User: The target is an HTH luxR-type domain-containing protein from Rhizobium: MTWKLSPFERSCLWWISVGRSVAEIALLEGKGEAEIRLCLDRAVVSLGATSMEDALKKANLLRSDRLIVPR

The starting nanobody, numbered sequentially, is: QVQLVESGGGLVQTGGSLRLSCAASGRTSYIQGMGWFRQAPGKEREFVSSIRMSDGSTFYANSVKGRFTISRDNAKNTVYLQMNSLKAEDTAVYYCAAAWGAPDEDEEEAAIIYWGQGTQVTVSS

Predicted starting complex, target first:
């Protein structure tokens, strides 16, 4: 599953997992918010996930029973 | 360490213009991007615009495209936001932000966002 993710998709999921909002990721990655949202959508699909929480779990980025939710 | 100081906020009528400035000082060579966010009362802080320092690429929220323009000075330590055709919905505190981190040195690049104190923009009818 995770080998299907591009490096950019992994980075965006990582930022989500540590609590960054899409707006903050856009600044950090030097891209537009739409590109960040598209990246996250593609990652969810590539992992066969049903939600962001499910995607983080499948990518082995869910480290506790608390989910870091995008803002 | 970076400090960001905004200026240029104020009260303006619908259709008017303002120009915001943000001056960065400190360890500015590690700034990878700068931009503007805004927060209206009771709402989450939202992205407005940014500029990537490596190549000067610019990015805009859909709500401000065509009305706002971000630019920078030659030293790349001051950014400006020219705001034209202002609407009531643009009323907010505007925050300058800088994405800071040594590119891929040592341990993890410390991707930090520094924030300014904010400057109030009020658009009245």
């Amino acid at each position: 599953m995770t080998w299907k993710l591009s490096p950019f998709e992994r980075s965006c999921l990582w930022w989500i997992s540590v609590g960054r909002s899409v707006a903050e990721i856009a600044l950090l990655e030097g891209k537009g918010e739409a590109e960040i949202r598209l990246c996250l959508d593609r990652a969810v699909v590539s992992l066969g996930a049903t939600s962001m929480e499910d995607a983080l779990k499948k990518a082995n980025l869910l480290r506790s029973d608390r989910l870091i939710v995008p803002r | 360490q970076v400090q960001l100081v905004e200026s240029g906020g104020g009260l303006v009528q619908t259709g008017g213009s303002l120009r915001l400035s943000c001056a960065a000082s400190g360890r500015t060579s590690y700034i990878q991007g700068m931009g503007w966010f805004r927060q209206a009362p009771g709402k989450e802080r939202e992205f407005v615009s940014s500029i990537r320092m490596s190549d000067g690429s610019t990015f805009y929220a859909n709500s401000v495209k065509g009305r706002f323009t971000i630019s920078r000075d030659n030293a790349k330590n001051t950014v400006y936001l020219q705001m034209n055709s202002l609407k009531a919905e643009d009323t907010a505190v505007y925050y300058c932000a800088a994405a800071w981190g040594a590119p891929d040195e040592d341990e993890e690049e410390a991707a930090i966002i520094y924030w300014g104190q904010g400057t109030q923009v009020t658009v009245s009818s």

Expert: Every structure and outcome here reflects a computer prediction, not a laboratory measurement.

User: The binder's A99, in CDR3, rests against target L27 and L28. How does A99W change affinity?

Expert: It is predicted to lower it sharply. The binder has no reliable placement, probably because tryptophan is too bulky where a methyl group already meets both leucines.

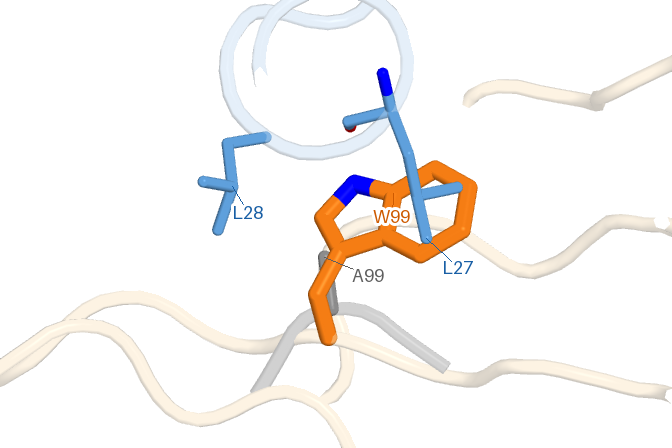
A99W overlaid on the template's pose, with the old side chain gray, the new one orange and target L27 and L28 blue. In every panel, a dashed line is a polar contact in that particular model; a bond that most other predictions lack is treated as absent in the text.

User: R52 in CDR2 touches target G30, hydrogen-bonds to its backbone and lies near the similarly charged K31. A98 in CDR3 grazes target L27. What does R52E/A98L do to the strength of the complex?

Expert: It greatly weakens the modelled complex, leaving the pose uncertain. Glutamate might complement K31 but cannot donate arginine's hydrogen bond, and leucine adds bulk. Either could be responsible.

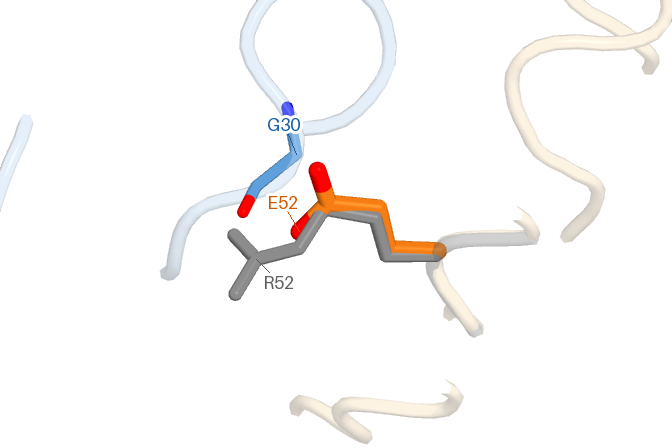
R52E overlaid on the template's pose, with target G30.

User: The backbone of A111 in CDR3 hydrogen-bonds to target R20. Predict the outcome of A98V/A111G on complex formation.

Expert: Complex formation is predicted to be favoured, and this design becomes the template. V98 still grazes target L27 and G111 keeps the backbone bond, so the contacts don't explain the gain. The loop may settle more comfortably, but neither mutation can be credited alone.

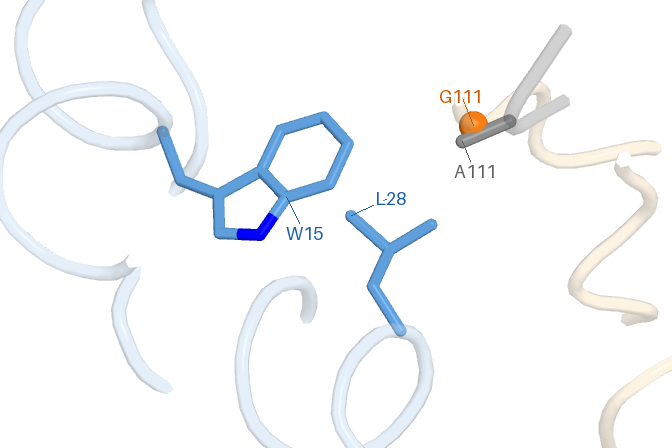
A111G with target W15 and L28.

User: G35 in CDR1 and A97 in CDR3 both brush target L27. How does G35P/A97P affect affinity?

Expert: Predicted affinity falls steeply, and no dependable pose emerges. Proline restricts the backbone and removes its amide hydrogen, so either mutation could distort the strands supporting the binding surface.

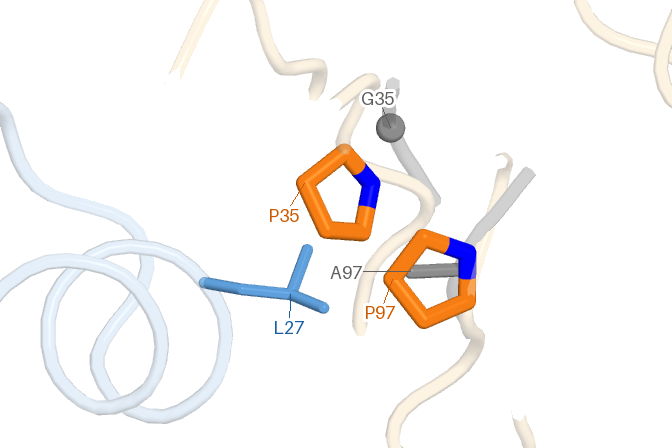
G35P/A97P overlaid on the template's pose, with target L27.

User: R52 and G111 hydrogen-bond to target G30 and R20, respectively. What does R52Y/G111R do to the complex's strength?

Expert: The prediction is a much weaker complex. Y52 lies against target E29 and G30, while R111 meets W15 and bonds to the L28 backbone. Both original hydrogen bonds disappear, and the replacements apparently don't compensate.

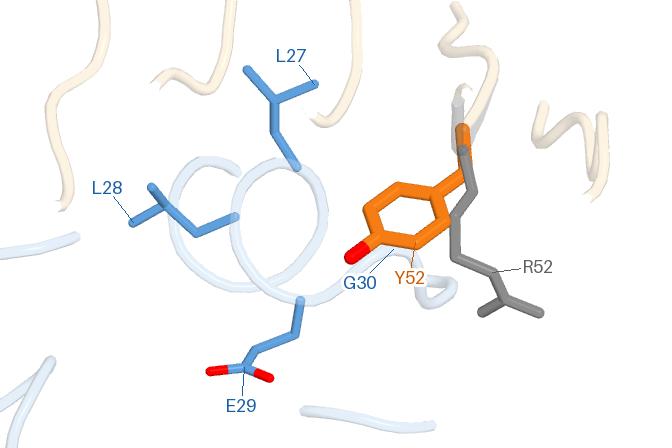
R52Y with target L27, L28, E29 and G30.

User: I113 in CDR3 nestles against target R20, E24, L27 and L28, and G111 bonds to R20. What is the outcome of G111R/I113V for complex formation?

Expert: It is predicted to be strongly disfavoured. R111 keeps the R20 bond, touches target W15 and L28, and bonds to the L28 backbone, but V113 reaches only L28. The shorter side chain may underfill its site, although arginine could also do harm.

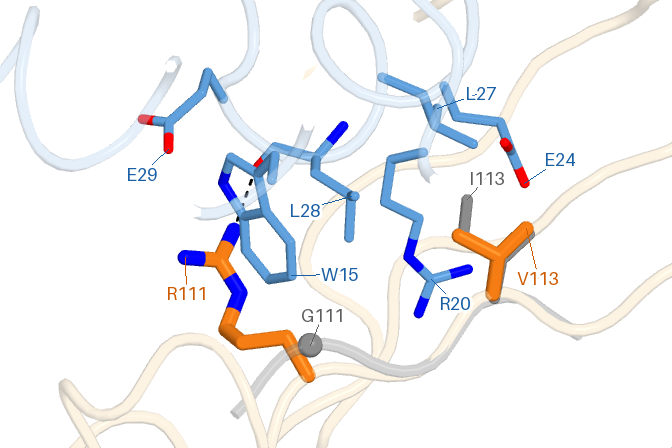
G111R/I113V with target W15, R20, E24, L27, L28 and E29.

User: A97 skims target L27, and A99 contacts L27 and L28. How does A97V/A99Y change affinity?

Expert: It probably lowers it greatly, with no trustworthy pose predicted. Tyrosine may crowd the leucines, as tryptophan seems to, though valine's share is unknown.

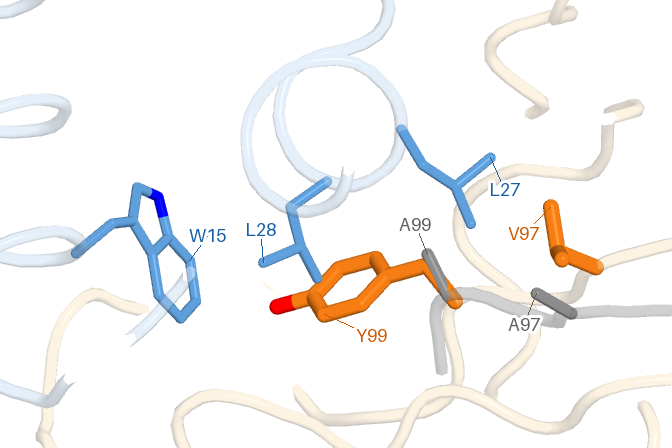
A97V/A99Y with target W15, L27 and L28.

User: G101 in CDR3 has no consistent target contact. What does G101V do to the strength of the complex?

Expert: It weakens the predicted complex considerably. V101 just reaches target L28, while the binder's framework residue F37 and I113 both lose L27. Glycine may allow a loop shape that keeps those hydrophobic contacts in place.

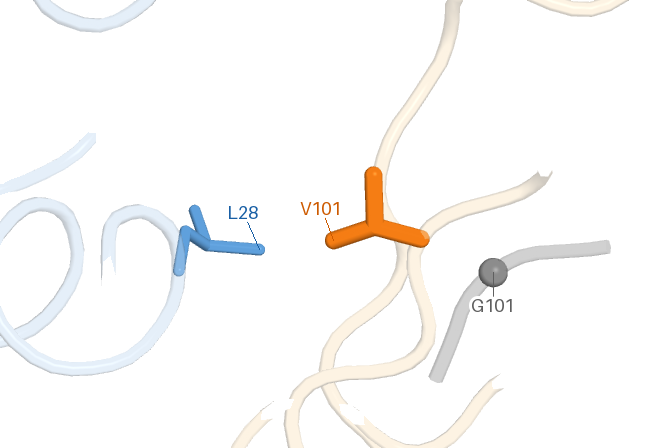
G101V with target L28.

User: F59 in CDR2 covers target G30, K31 and G32, while A99 meets L27 and L28. Predict how F59Y/A99V affects complex formation.

Expert: It is expected to be heavily disfavoured, and the binder adopts a different pose. Y59 lies on target E29 and G30, and V99 on R20, E24, L27 and L28. Even a modest enlargement may displace the binder, though which mutation does so is unclear.

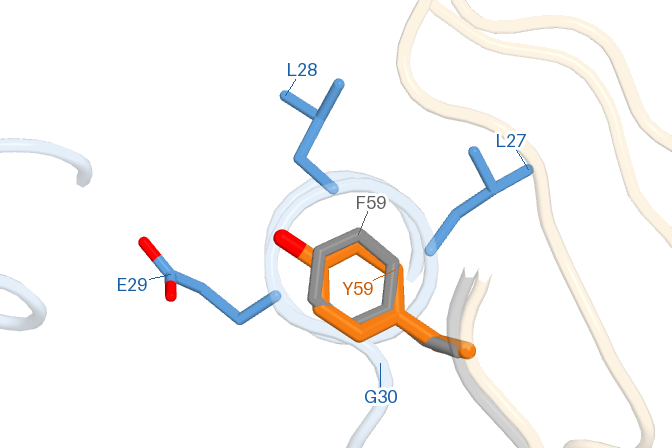
F59Y with target L27, L28, E29 and G30, the template overlaid on the new pose.

User: E108 in CDR3 leans on target W14. How does E108R change affinity?

Expert: Predicted affinity stays about the same, and the template is kept. R108 has no lasting target contact, which suggests that neither the W14 contact nor the negative charge contributes much.

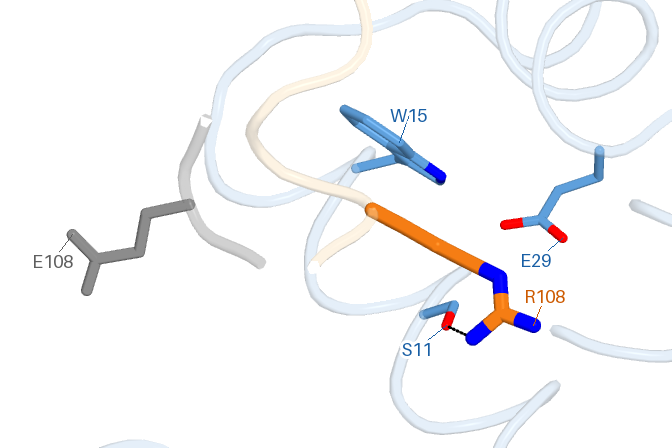
E108R with target S11, W15 and E29, the template overlaid on the new pose.

User: G33 in CDR1 lightly touches target L27, and G111 bonds to R20. What does G33D/G111R do to the complex's strength?

Expert: It weakens it severely in the prediction, with no settled pose. Aspartate puts a charge beside a leucine, and arginine may crowd the loop, but their effects can't be separated.

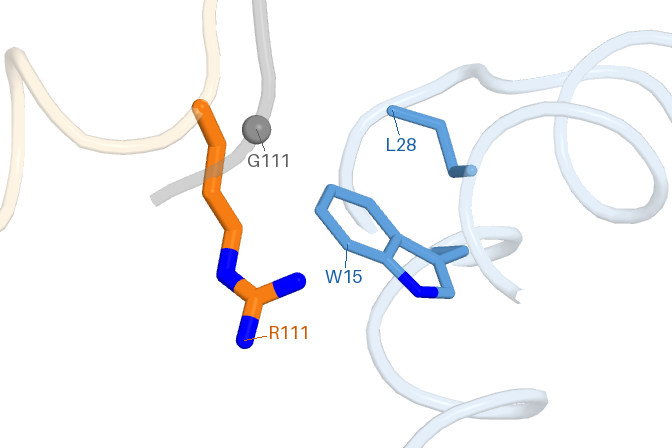
G111R overlaid on the template's pose, with target W15 and L28.

User: E108 still touches target W14 in the template. What is the outcome of E108Q for complex formation?

Expert: It is predicted to be essentially unaffected, so the template stays. Neutral glutamine, like arginine, makes no persistent target contact, consistent with a peripheral position where charge matters little.

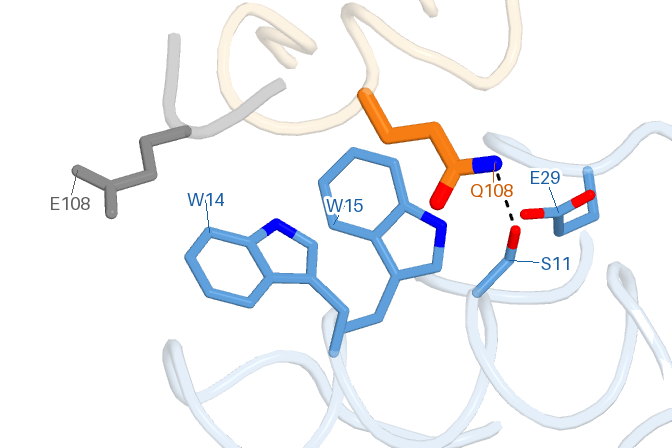
E108Q with target S11, W14, W15 and E29, the template overlaid on the new pose.

User: G111 bonds to target R20 through its backbone. How does G111L change affinity?

Expert: Computed affinity drops sharply, and the binder's placement becomes unreliable. This mutation stands alone, so it suggests that bulk is unwelcome here, which also fits the designs carrying arginine.

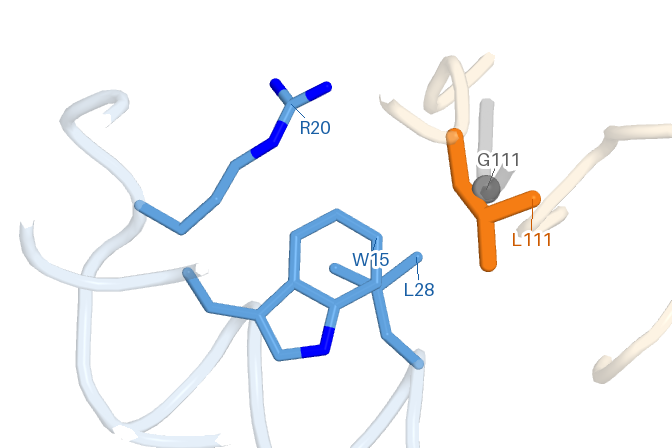
G111L with target W15, R20 and L28.

User: I112 in CDR3 brushes target R20 and L28, and I113 contacts R20, E24, L27 and L28. What does I112A/I113L do to the strength of the complex?

Expert: The modelled complex is far weaker, and the pose shifts. A112 only grazes target R20, L113 keeps only E24, and the binder's framework residue F47 loses target A23. Isoleucine's branching may matter at 113, though trimming 112 could contribute.

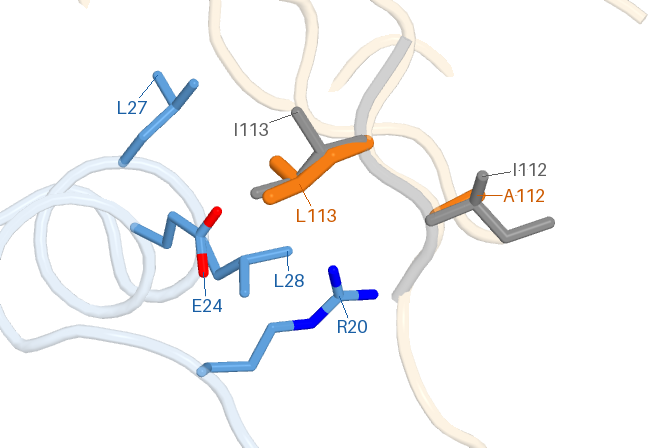
I112A/I113L with target R20, E24, L27 and L28.

User: V98 skims target L27, and E108 touches W14. Predict the effect of V98N/E108W on complex formation.

Expert: It is predicted to be strongly disfavoured, with no convincing pose. Asparagine may disturb hydrophobic packing at the base of CDR3. Position 108 tolerates polar replacements, but that doesn't rule out harm from tryptophan.

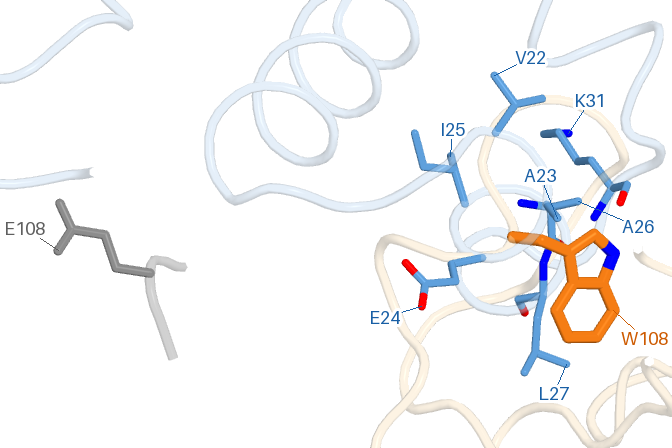
E108W overlaid on the template's pose, with target residues including A23, E24 and L27.

User: G35 grazes target L27, which I113 contacts along with R20, E24 and L28. How does G35L/I113L change affinity?

Expert: A large loss is predicted, and the pose is unresolved. L35 may take space that target L27 needs, while L113 may fit its site poorly. Neither is isolated.

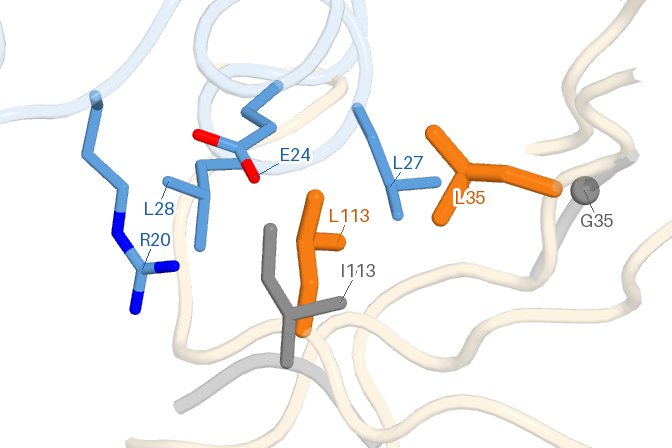
G35L/I113L overlaid on the template's pose, with target R20, E24, L27 and L28.

User: G33 makes only slight contact with target L27. What does G33N do to the strength of the complex?

Expert: It strengthens the predicted complex, and this design becomes the template. N33 hydrogen-bonds to the backbone of target L27 and L28, while the binder's R52 stops packing against G30 but keeps its bond. Those leucines lie at a helix end, where free carbonyls likely suit a short, neutral amide donor.

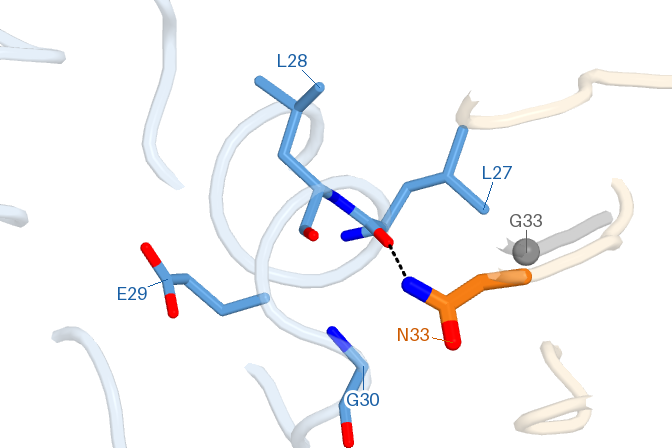
G33N with target L27, L28, E29 and G30.

User: N33 now bonds to the backbone of target L27 and L28. What is the outcome of N33R for complex formation?

Expert: It is predicted to be greatly disfavoured. R33 keeps the L28 bond and lies against target L27 and G30, but the L27 bond goes. The binder's F37 gains target E24 and F47 gains a backbone bond with target E33, while R52 loses its G30 bond and moves away from K31. Arginine may be too long, displacing R52.

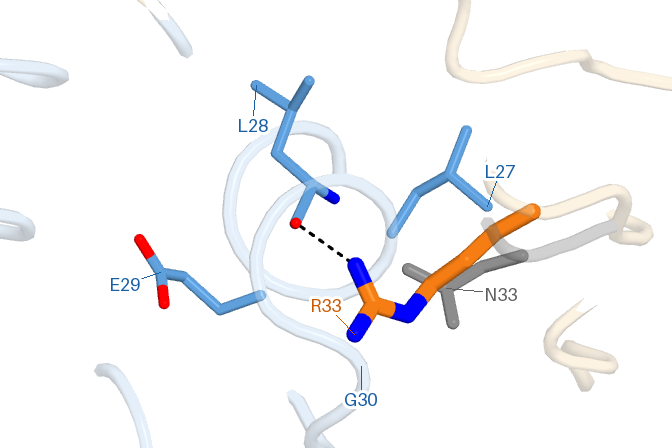
N33R with target L27, L28, E29 and G30.

User: A97 brushes target L27, and G111 bonds to R20. How does A97R/G111Q change affinity?

Expert: It is expected to lower it greatly, and no reliable pose appears. Both mutations put long polar side chains where room seems scarce, so either could be the cause.

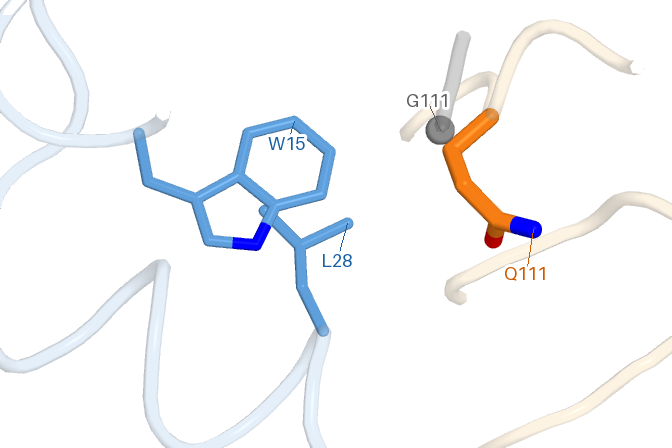
G111Q overlaid on the template's pose, with target W15 and L28.

User: Which design is best overall?

Expert: G33N/A98V/A111G is predicted to bind far better than the start, with a confidently modelled interface: QVQLVESGGGLVQTGGSLRLSCAASGRTSYIQNMGWFRQAPGKEREFVSSIRMSDGSTFYANSVKGRFTISRDNAKNTVYLQMNSLKAEDTAVYYCAVAWGAPDEDEEEAGIIYWGQGTQVTVSS

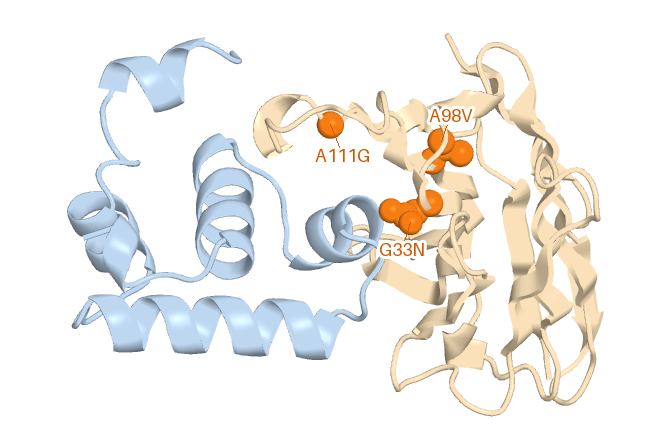
The final complex, with the target pale blue, the binder pale orange and the mutated side chains as orange spheres.

User: What does this target want from a binder?

Expert: The predictions favour a close hydrophobic fit around target L27 and L28. The binder's small A99 meets both, and its branched I113 also reaches R20 and E24. Aromatic residues extend the surface: F37 against target A23 and L27, F47 against A23, A26 and E33, and F59 over G30 to G32.

They also favour hydrogen bonds involving the backbone: a short amide at binder position 33 for target L27 and L28, R52 for G30, and the main chain of G111 for R20. G111 and V98 help as a pair. At the edge, the binder's E109 touches and bonds to target W14, while E108, finally beside W15 and the similarly charged E29, seems to tolerate other polar residues.

Avoid bulk at binder positions 99 and 111, valine at 101 and arginine at 33. Enlarging 35 or 97, or replacing R52, F59 or I113, also looks unfavourable, though that evidence comes only from paired mutations. New contacts appear to help little when they cost the existing fit.